# Tuning a minibinder against a SixA phosphatase family protein

We begin with a 93-residue minibinder that lays several strands and a loop against its target, a SixA phosphatase family protein from Cyclobacteriaceae. Every structure and every effect on binding here is a computer prediction, not a measurement.

Here is the target: MTKELMLMRHGEAEPGNSQSGDFNRKLTHFGENQVRRLAEMLKSNTQEVDLLIHSTALRCKLTADLMGNTLKPRKTTASQGIYRAGHLELLGLINEWDIAINKVILVGHNPTISFMVSYLTGEQHILLLPGMMARIHFEGHAWDEVSKDSGVLAEVLQ

And here is the starting design, our first template: MTLRFEDANGTVYAASAVAASFGDNVAFSLRIRRRSPDATLAGTVEVRDRDGRVVDELKIRLDAFDDQAELDALVPAADADEGVTFEADLEPV

The predicted pose of the binder on its target:
Amino acid sequence: MTKELMLMRHGEAEPGNSQSGDFNRKLTHFGENQVRRLAEMLKSNTQEVDLLIHSTALRCKLTADLMGNTLKPRKTTASQGIYRAGHLELLGLINEWDIAINKVILVGHNPTISFMVSYLTGEQHILLLPGMMARIHFEGHAWDEVSKDSGVLAEVLQ
Amino acid sequence: MTLRFEDANGTVYAASAVAASFGDNVAFSLRIRRRSPDATLAGTVEVRDRDGRVVDELKIRLDAFDDQAELDALVPAADADEGVTFEADLEPV
């Protein structure tokens, strides 16, 4: 079975301040609309999402909630590790997914999420803006075969 | 690209970045980290071209309970070759 990984940067977020800090930055109204629009676009052209996984940072949780309201993924999981992850930590997470999982949305943070697109696909100079998503296809049968340059960038959505 | 983020005590903060073309500009997304939360630090990031000329200035802040901060920048393509640098001296707030 072809594997599809959709790497997404959270929607536009409010700036941090001394009371809430970075972890608790919430989405702007514009950020919420970015995410809703993307979710509707995916609903029309994407079959069942097996796993929606996201950083525990508030902006990623809110992004995932909005995506899930429309896409109804089979499972939604928060991952504390994504908040601090570099690309190798993300790769390790990806490599652990069960072979029965075929379509995954991962909501994370720059610069790591953008670098991960380039790392997996060999495409240079990829930068995801808030609310953007890269769709990556792998011809392998298992997530533990996912590695540098092993995927094909199918499209970048916003 | 060179990234230098340093405080008055001489501590150098780990930083990473990605860049991509965006119209007539290059878009950058950066993250800086420290080992553990500490005092709130802030500074002005000077963006310099390969000749050392400041082409932009951006504010950055590491809040006391955070160990990382993010910064997005948009720099004209003429100024943003591989010699571009992002530098800040971080000061307690």

On strands 2 and 3, binder Val18, Ala20, Phe22 and Ala27 cover a largely hydrophobic target patch around Pro111, Leu127 and Leu129. Binder Ser29, Arg31 and Arg33 add hydrogen bonds. Then comes an acidic stretch: binder Asp66 lies against target Gly21 and Asp22, while binder Asp67, Glu70 and Asp72 pair with target arginines. Each round makes replacements in the template, the best design so far, and is compared with it.

## Round 1: p.Ala27Ser and p.Asp67Ser

Binder Ala27, on strand 3, rests against target Leu127, and binder Asp67, in a loop, forms a salt bridge with target Arg84. Both become serine.

The pair scores far below the template and is set aside. No reliable pose emerges. Losing the salt bridge is a plausible cause, but we cannot separate that from the change at position 27.

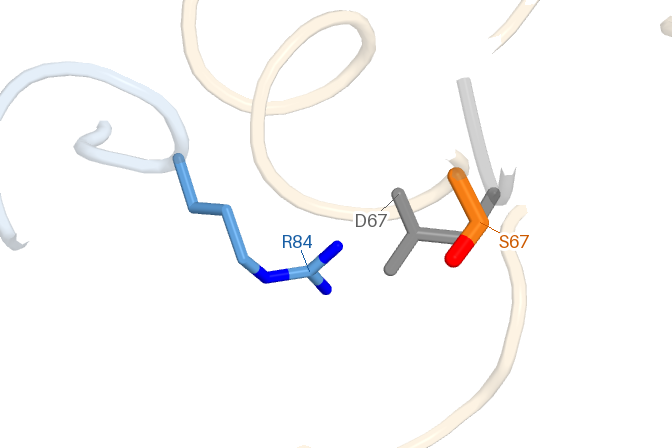
Here p.Asp67Ser is laid onto the earlier pose, with the old side chain gray, the new one orange and target Arg84 blue. Dashes in these pictures mark polar contacts in a single prediction; the text follows the consensus of the predictions, so the two can differ.

## Round 2: p.Val18Thr

On strand 2, binder Val18 nestles against target Pro111, Phe115 and Leu127. Threonine keeps its branched shape but trades a methyl group for a hydroxyl.

This variant is predicted to bind worse, so valine stays. Its placement on the target is uncertain, though a hydroxyl probably sits poorly among such nonpolar neighbours.

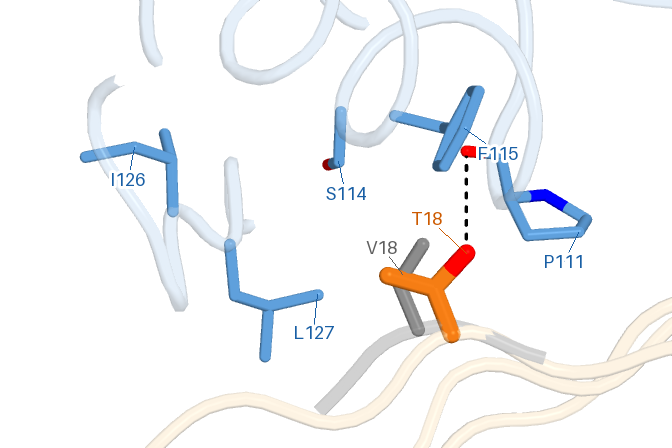
We see p.Val18Thr with target Pro111, Phe115 and Leu127.

## Round 3: p.Arg31His

Binder Arg31 reaches from strand 3 to lie against target Pro111, hydrogen bonding to Thr112 and the backbone of Ala85.

Histidine underperforms in silico, and we keep arginine. There is no trustworthy pose to inspect, but the shorter side chain likely cannot span the same partners.

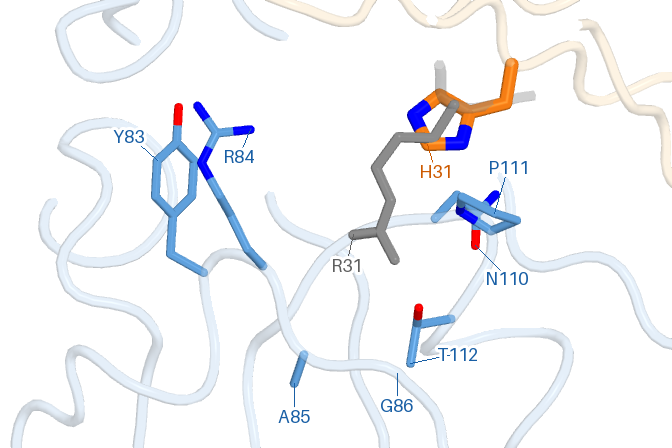
Target Ala85, Pro111 and Thr112 are among the residues around p.Arg31His.

## Round 4: p.Lys59Ser

Now to strand 5, where binder Lys59 has no lasting contact with the target.

Serine is predicted to bind better and enters the template. It makes no steady contact either, so the contacts at this position do not explain the gain.

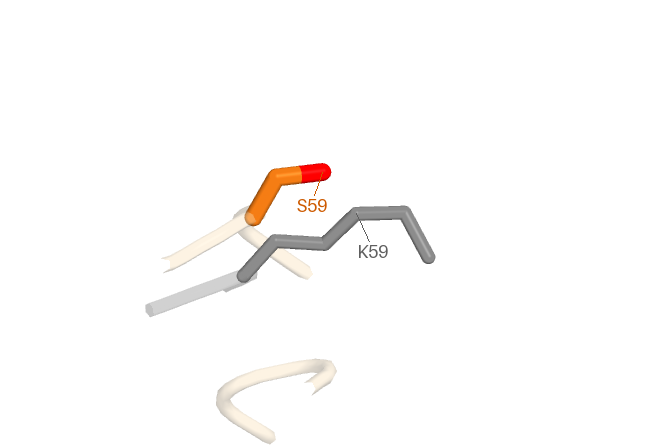
This is p.Lys59Ser, with no target residue close enough to draw.

## Round 5: p.Ala78Glu

Binder Ala78 sits in a loop without a regular partner on the target, and this replacement gives it a negative charge.

The result is about level with the template, which stays unchanged. Glutamate finds no partner either, which may be why it matters so little. Elsewhere, binder Asp63 leaves target Gly21 and binder Asp66 loses a hydrogen bond to the target's Phe23 backbone, at no apparent net cost.

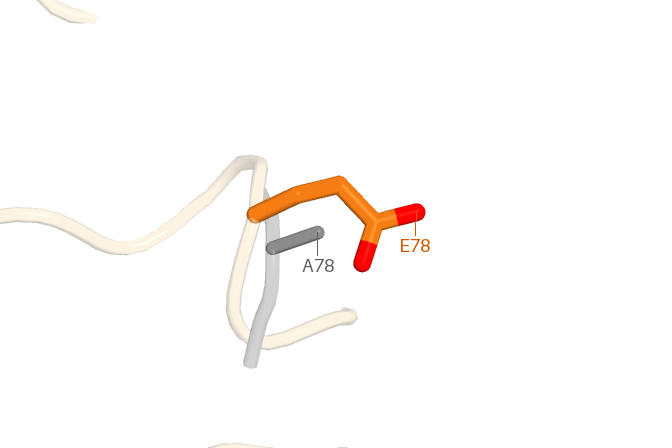
The view of p.Ala78Glu has no target residue within drawing range.

## Round 6: p.Ala69Ile

Binder Ala69 lies on strand 6, between residues that touch the target, but has no stable contact itself.

Isoleucine outperforms it in silico and is carried forward. The larger side chain reaches target Asp22. Next door, binder Glu70 moves away from that like charge, trades its salt bridge with target Arg25 for one with Arg9, and hydrogen bonds to target His10. Binder Val18, meanwhile, loses target Phe115. The gain may reflect both added packing and a better-seated glutamate.

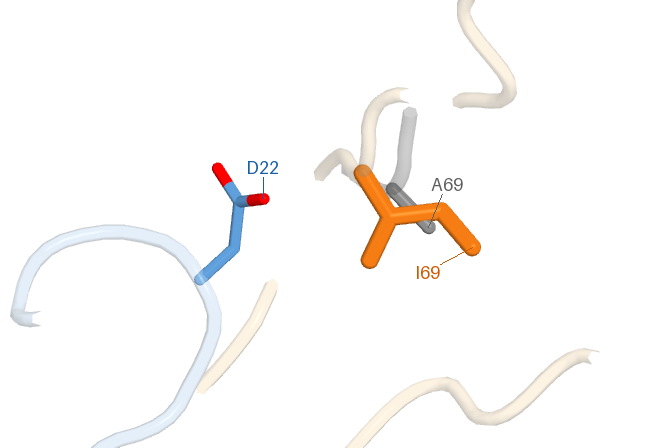
Here p.Ala69Ile appears beside target Asp22.

## Round 7: p.Glu70Ser

Binder Glu70, on strand 6, now forms salt bridges with target Arg9 and Arg59 and a hydrogen bond with His10.

With serine, the design scores below the template, so glutamate remains. Ser70 only grazes target Asp22 and Arg25, although binder Val18 regains target Phe115. Serine seems to lack the reach and charge that this basic pocket favors.

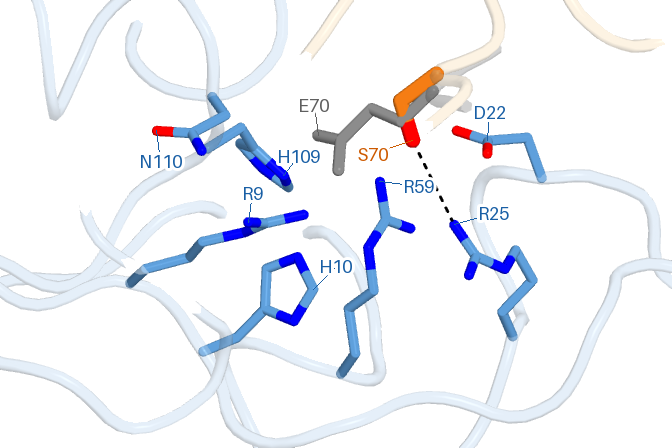
The close-up of p.Glu70Ser includes target Arg9, His10, Asp22, Arg25 and Arg59.

## Round 8: p.Arg33Glu and p.Gln68Lys

Binder Arg33, on strand 3, lies against target Arg84 despite their like charges, and hydrogen bonds to its backbone. Binder Gln68, on strand 6, similarly touches target Tyr83 and bonds to its backbone.

Predicted binding is far worse, and neither replacement is kept. The complex cannot be modelled with confidence. Glutamate cannot donate a hydrogen bond to a backbone carbonyl, and lysine may be repelled by target Arg84; either or both could be responsible.

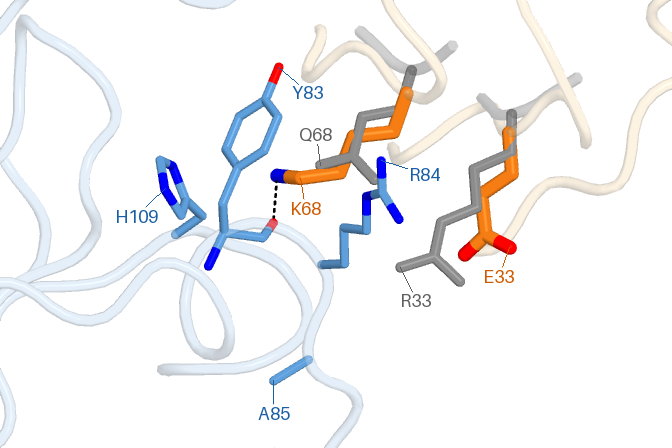
Both p.Arg33Glu and p.Gln68Lys are shown with target Tyr83, Arg84, Ala85 and His109.

## Round 9: p.Arg31Val

We return to binder Arg31, still engaging target Ala85, Pro111 and Thr112. Valine is compact, hydrophobic and well suited to strands.

It underperforms by a wide margin in silico, with no dependable pose, and arginine stays. Taken with histidine, this suggests that the site needs both length and hydrogen bond donors.

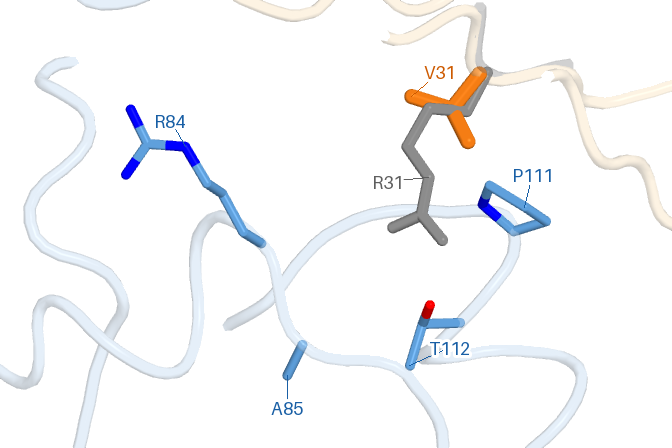
We see p.Arg31Val alongside target Arg84, Ala85, Pro111 and Thr112.

## Round 10: p.Ala27Thr

Binder Ala27, the strand 3 residue touching target Leu127, changes on its own this time.

Threonine scores above the template and is adopted. It keeps the Leu127 contact, which binder Phe22 now shares, while binder Glu70 gains packing on target Asn110 and a hydrogen bond to its backbone. A branched residue that favors strands may seat the sheet more snugly. Evidently a hydroxyl can be tolerated here, which shifts suspicion in round 1 toward p.Asp67Ser, without proving it.

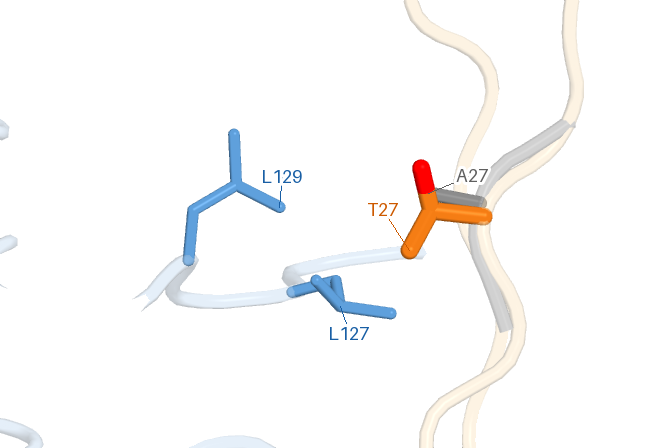
Target Leu127 and Leu129 accompany p.Ala27Thr.

## Round 11: p.Asp66His

In the binder's loop, Asp66 fits against target Gly21 and Asp22 and hydrogen bonds to the latter's backbone.

The histidine variant is predicted to bind far worse and is dropped. Only the contact with target Gly21 survives. A small carboxylate is a good acceptor for a backbone amide, and the bulkier ring probably cannot reproduce that geometry.

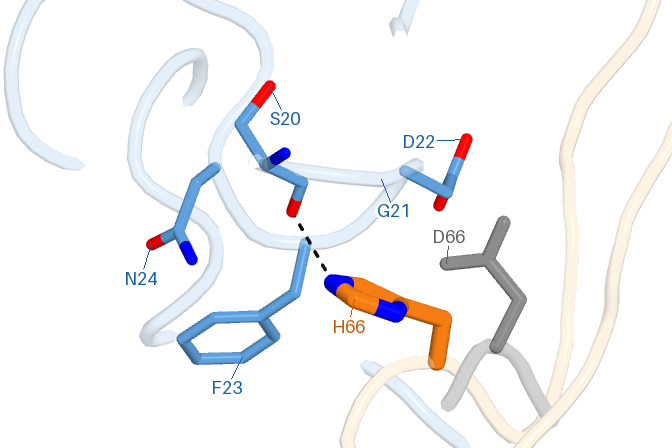
Here p.Asp66His is drawn with the target stretch from Ser20 to Asn24.

## Round 12: p.Glu46Arg and p.Asp49Asn

Neither binder Glu46, on strand 4, nor binder Asp49, in a loop, consistently touches the target. These replacements make the binder less negative.

Together they far outperform the template in silico, and both are carried forward. The new residues make no steady contact either. However, backbone-to-backbone hydrogen bonds appear from binder Ser59 to target Asn17, which it also rests against, and from binder Arg61 to target Gly16. The benefit looks indirect, perhaps through overall charge, and we cannot assign it to either replacement.

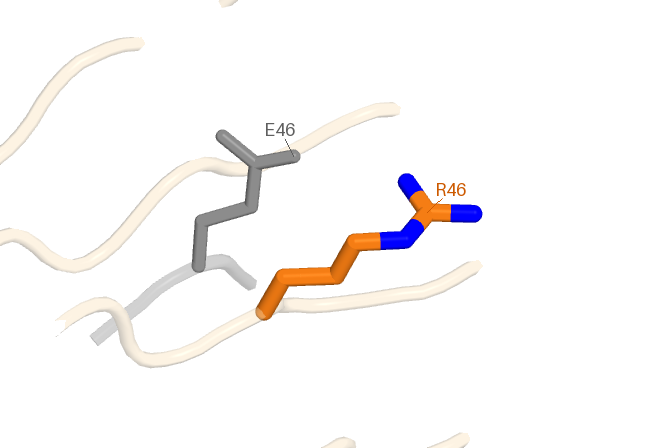
This view shows p.Glu46Arg, with no target residue near enough to include.

## Round 13: p.Arg33Glu and p.Glu70Gln

Binder Arg33 hydrogen bonds to the target's Arg84 backbone. Binder Glu70 pairs with target Arg9 and Arg59, contacts His10, His109 and Asn110, and bonds through its own backbone to Asp22 and Arg25.

This combination scores far below the template, which stands. Glu33 has no lasting partner, and Gln70 hydrogen bonds to target Arg59 and His109 but forms no salt bridges. Binder Ser59, Asp66 and Gln68 also lose contacts. Neutralizing position 70 probably hurts, though the charge reversal at 33 may contribute.

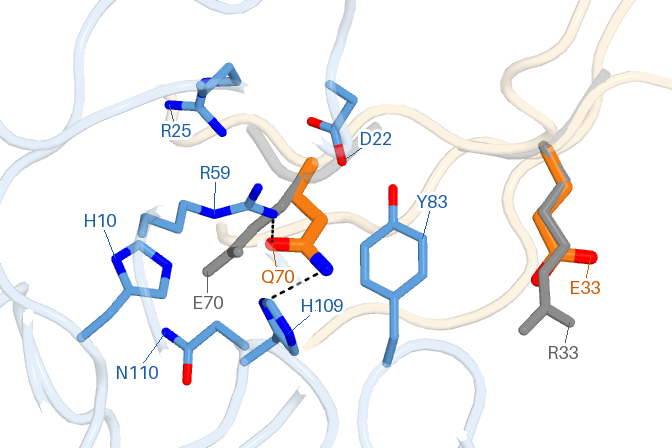
The close-up of p.Arg33Glu and p.Glu70Gln includes target His10, Arg59, Tyr83 and His109.

## Round 14: p.Glu70Ile

Now binder Glu70 alone changes, exchanging the carboxylate that pairs with target Arg9 and Arg59 for a branched hydrocarbon.

The prediction is for much worse binding, so we retain glutamate. No convincing pose is found. Isoleucine presumably leaves the pocket's arginines and histidines without a polar partner.

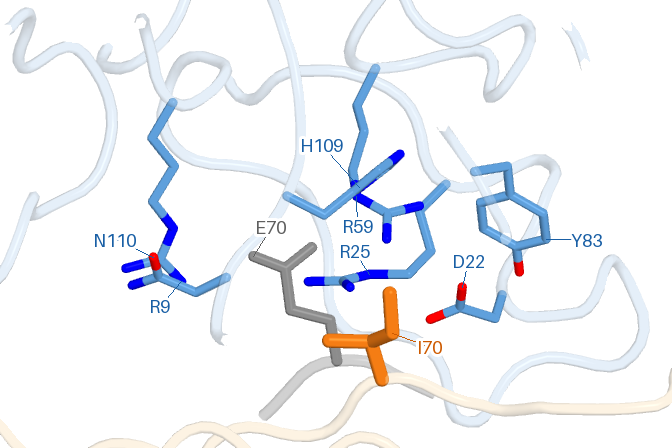
We see p.Glu70Ile with target residues including Arg9, Arg59 and His109.

## Round 15: p.Asp66Gly

Binder Asp66 still holds target Gly21 and Asp22. Glycine removes the side chain and gives the loop more freedom.

In silico it underperforms badly and is not kept. Gly66 makes no steady contact. Binder Ser59 loses target Asn17, binder Arg61 shifts from target Gly16 to Ser18, and binder Arg33 settles against target Arg84. Since both histidine and glycine fare poorly, aspartate seems to provide a specific anchor on this target loop.

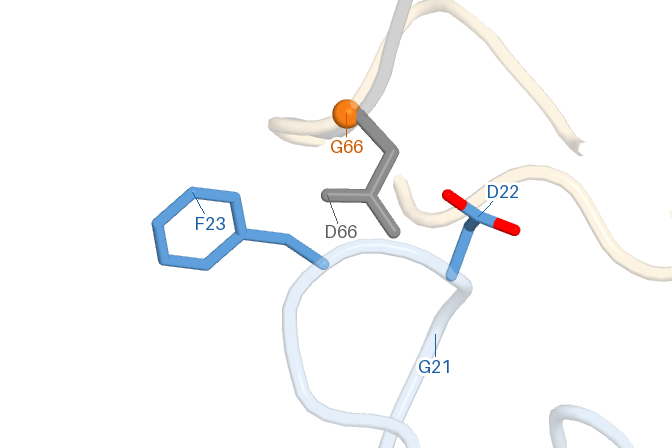
Target Gly21, Asp22 and Phe23 are drawn beside p.Asp66Gly.

## Round 16: p.Glu70His

Histidine offers a ring capable of hydrogen bonding where binder Glu70 meets the target's arginines and histidines.

It scores far below the template, and Glu70 stays. His70 hydrogen bonds to target Asp22 and Arg59, touches Tyr83 and His109, and keeps the bonds from its own backbone. But the salt bridges are gone, and binder Ser59 and Asp66 lose hydrogen bonds to the target loop. Every replacement tried here removes the negative charge, the likeliest common cause.

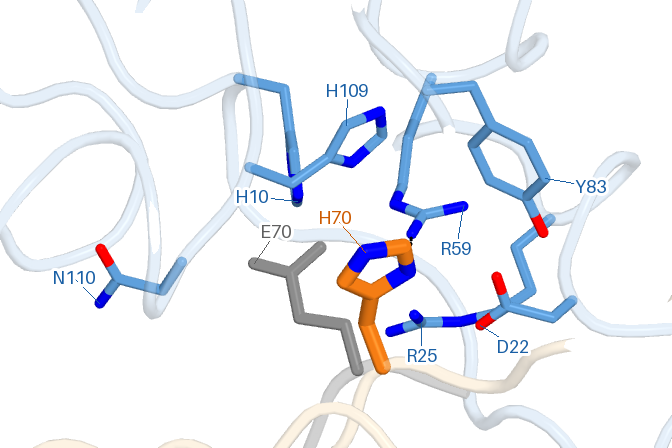
Here p.Glu70His sits among target residues including Asp22, Arg59, Tyr83 and His109.

## Round 17: p.Ser16Ala

Binder Ser16, on strand 2, just brushes target Pro111. Alanine removes its hydroxyl.

The variant is predicted to bind worse, leaving the template unchanged. Ala16 touches Pro111 just as lightly. Binder Ser29 gains target Leu127, but binder Asp66 loses packing on target Gly21 and Asp22, as does binder Gln68 on target Arg84. The local contact explains little; the binder may shift subtly.

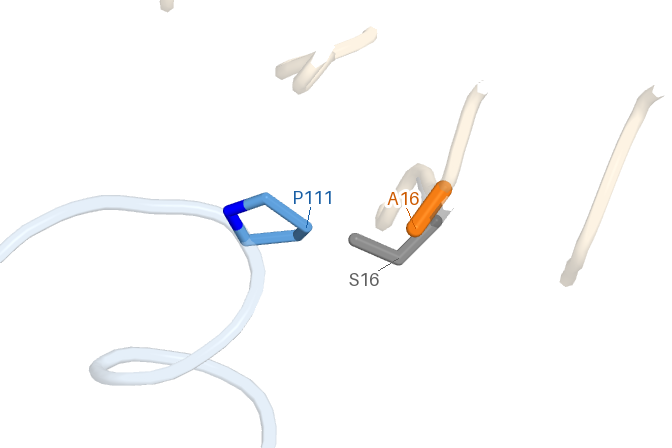
This is p.Ser16Ala next to target Pro111.

## What this target wants

The best design overall carries p.Ala27Thr, p.Glu46Arg, p.Asp49Asn, p.Lys59Ser and p.Ala69Ile. It is predicted to bind far better than the start, with a confidently modelled interface.

Its sequence is: MTLRFEDANGTVYAASAVAASFGDNVTFSLRIRRRSPDATLAGTVRVRNRDGRVVDELSIRLDAFDDQIELDALVPAADADEGVTFEADLEPV

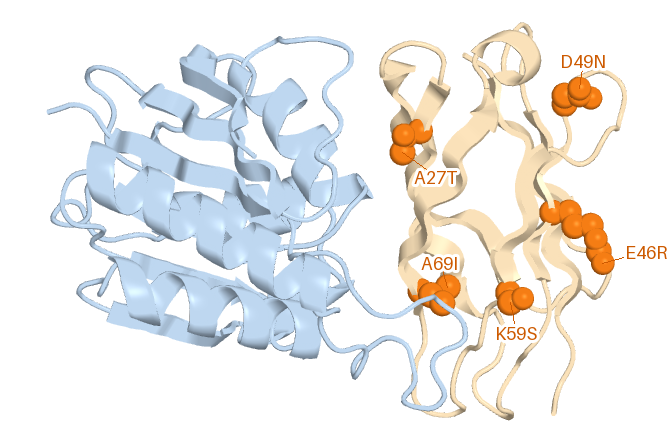
The whole final complex shows the target in pale blue and the binder in pale orange, with side chains that differ from the start as orange spheres.

The predictions favor a binder with well-placed acids: Glu70 in the target pocket of Arg9, His10, Arg59 and His109, and Asp66 against the target's Asp22 backbone. Binder Asp67 and Asp72 add salt bridges to target Arg84 and Arg9, though neither is tested alone.

They also favor a long hydrogen bond donor at binder position 31, nonpolar valine at 18, threonine at 27 beside target Leu127, and isoleucine at 69. Serine is preferred at 16 and 59, as is the binder's Arg46 and Asn49 pair, apparently for indirect reasons.

What they advise against is neutralizing binder Glu70, exchanging Asp66 for a ring or glycine, shortening Arg31, or making Val18 polar. Glutamate at 33 is suspect too, although it appears only alongside other replacements.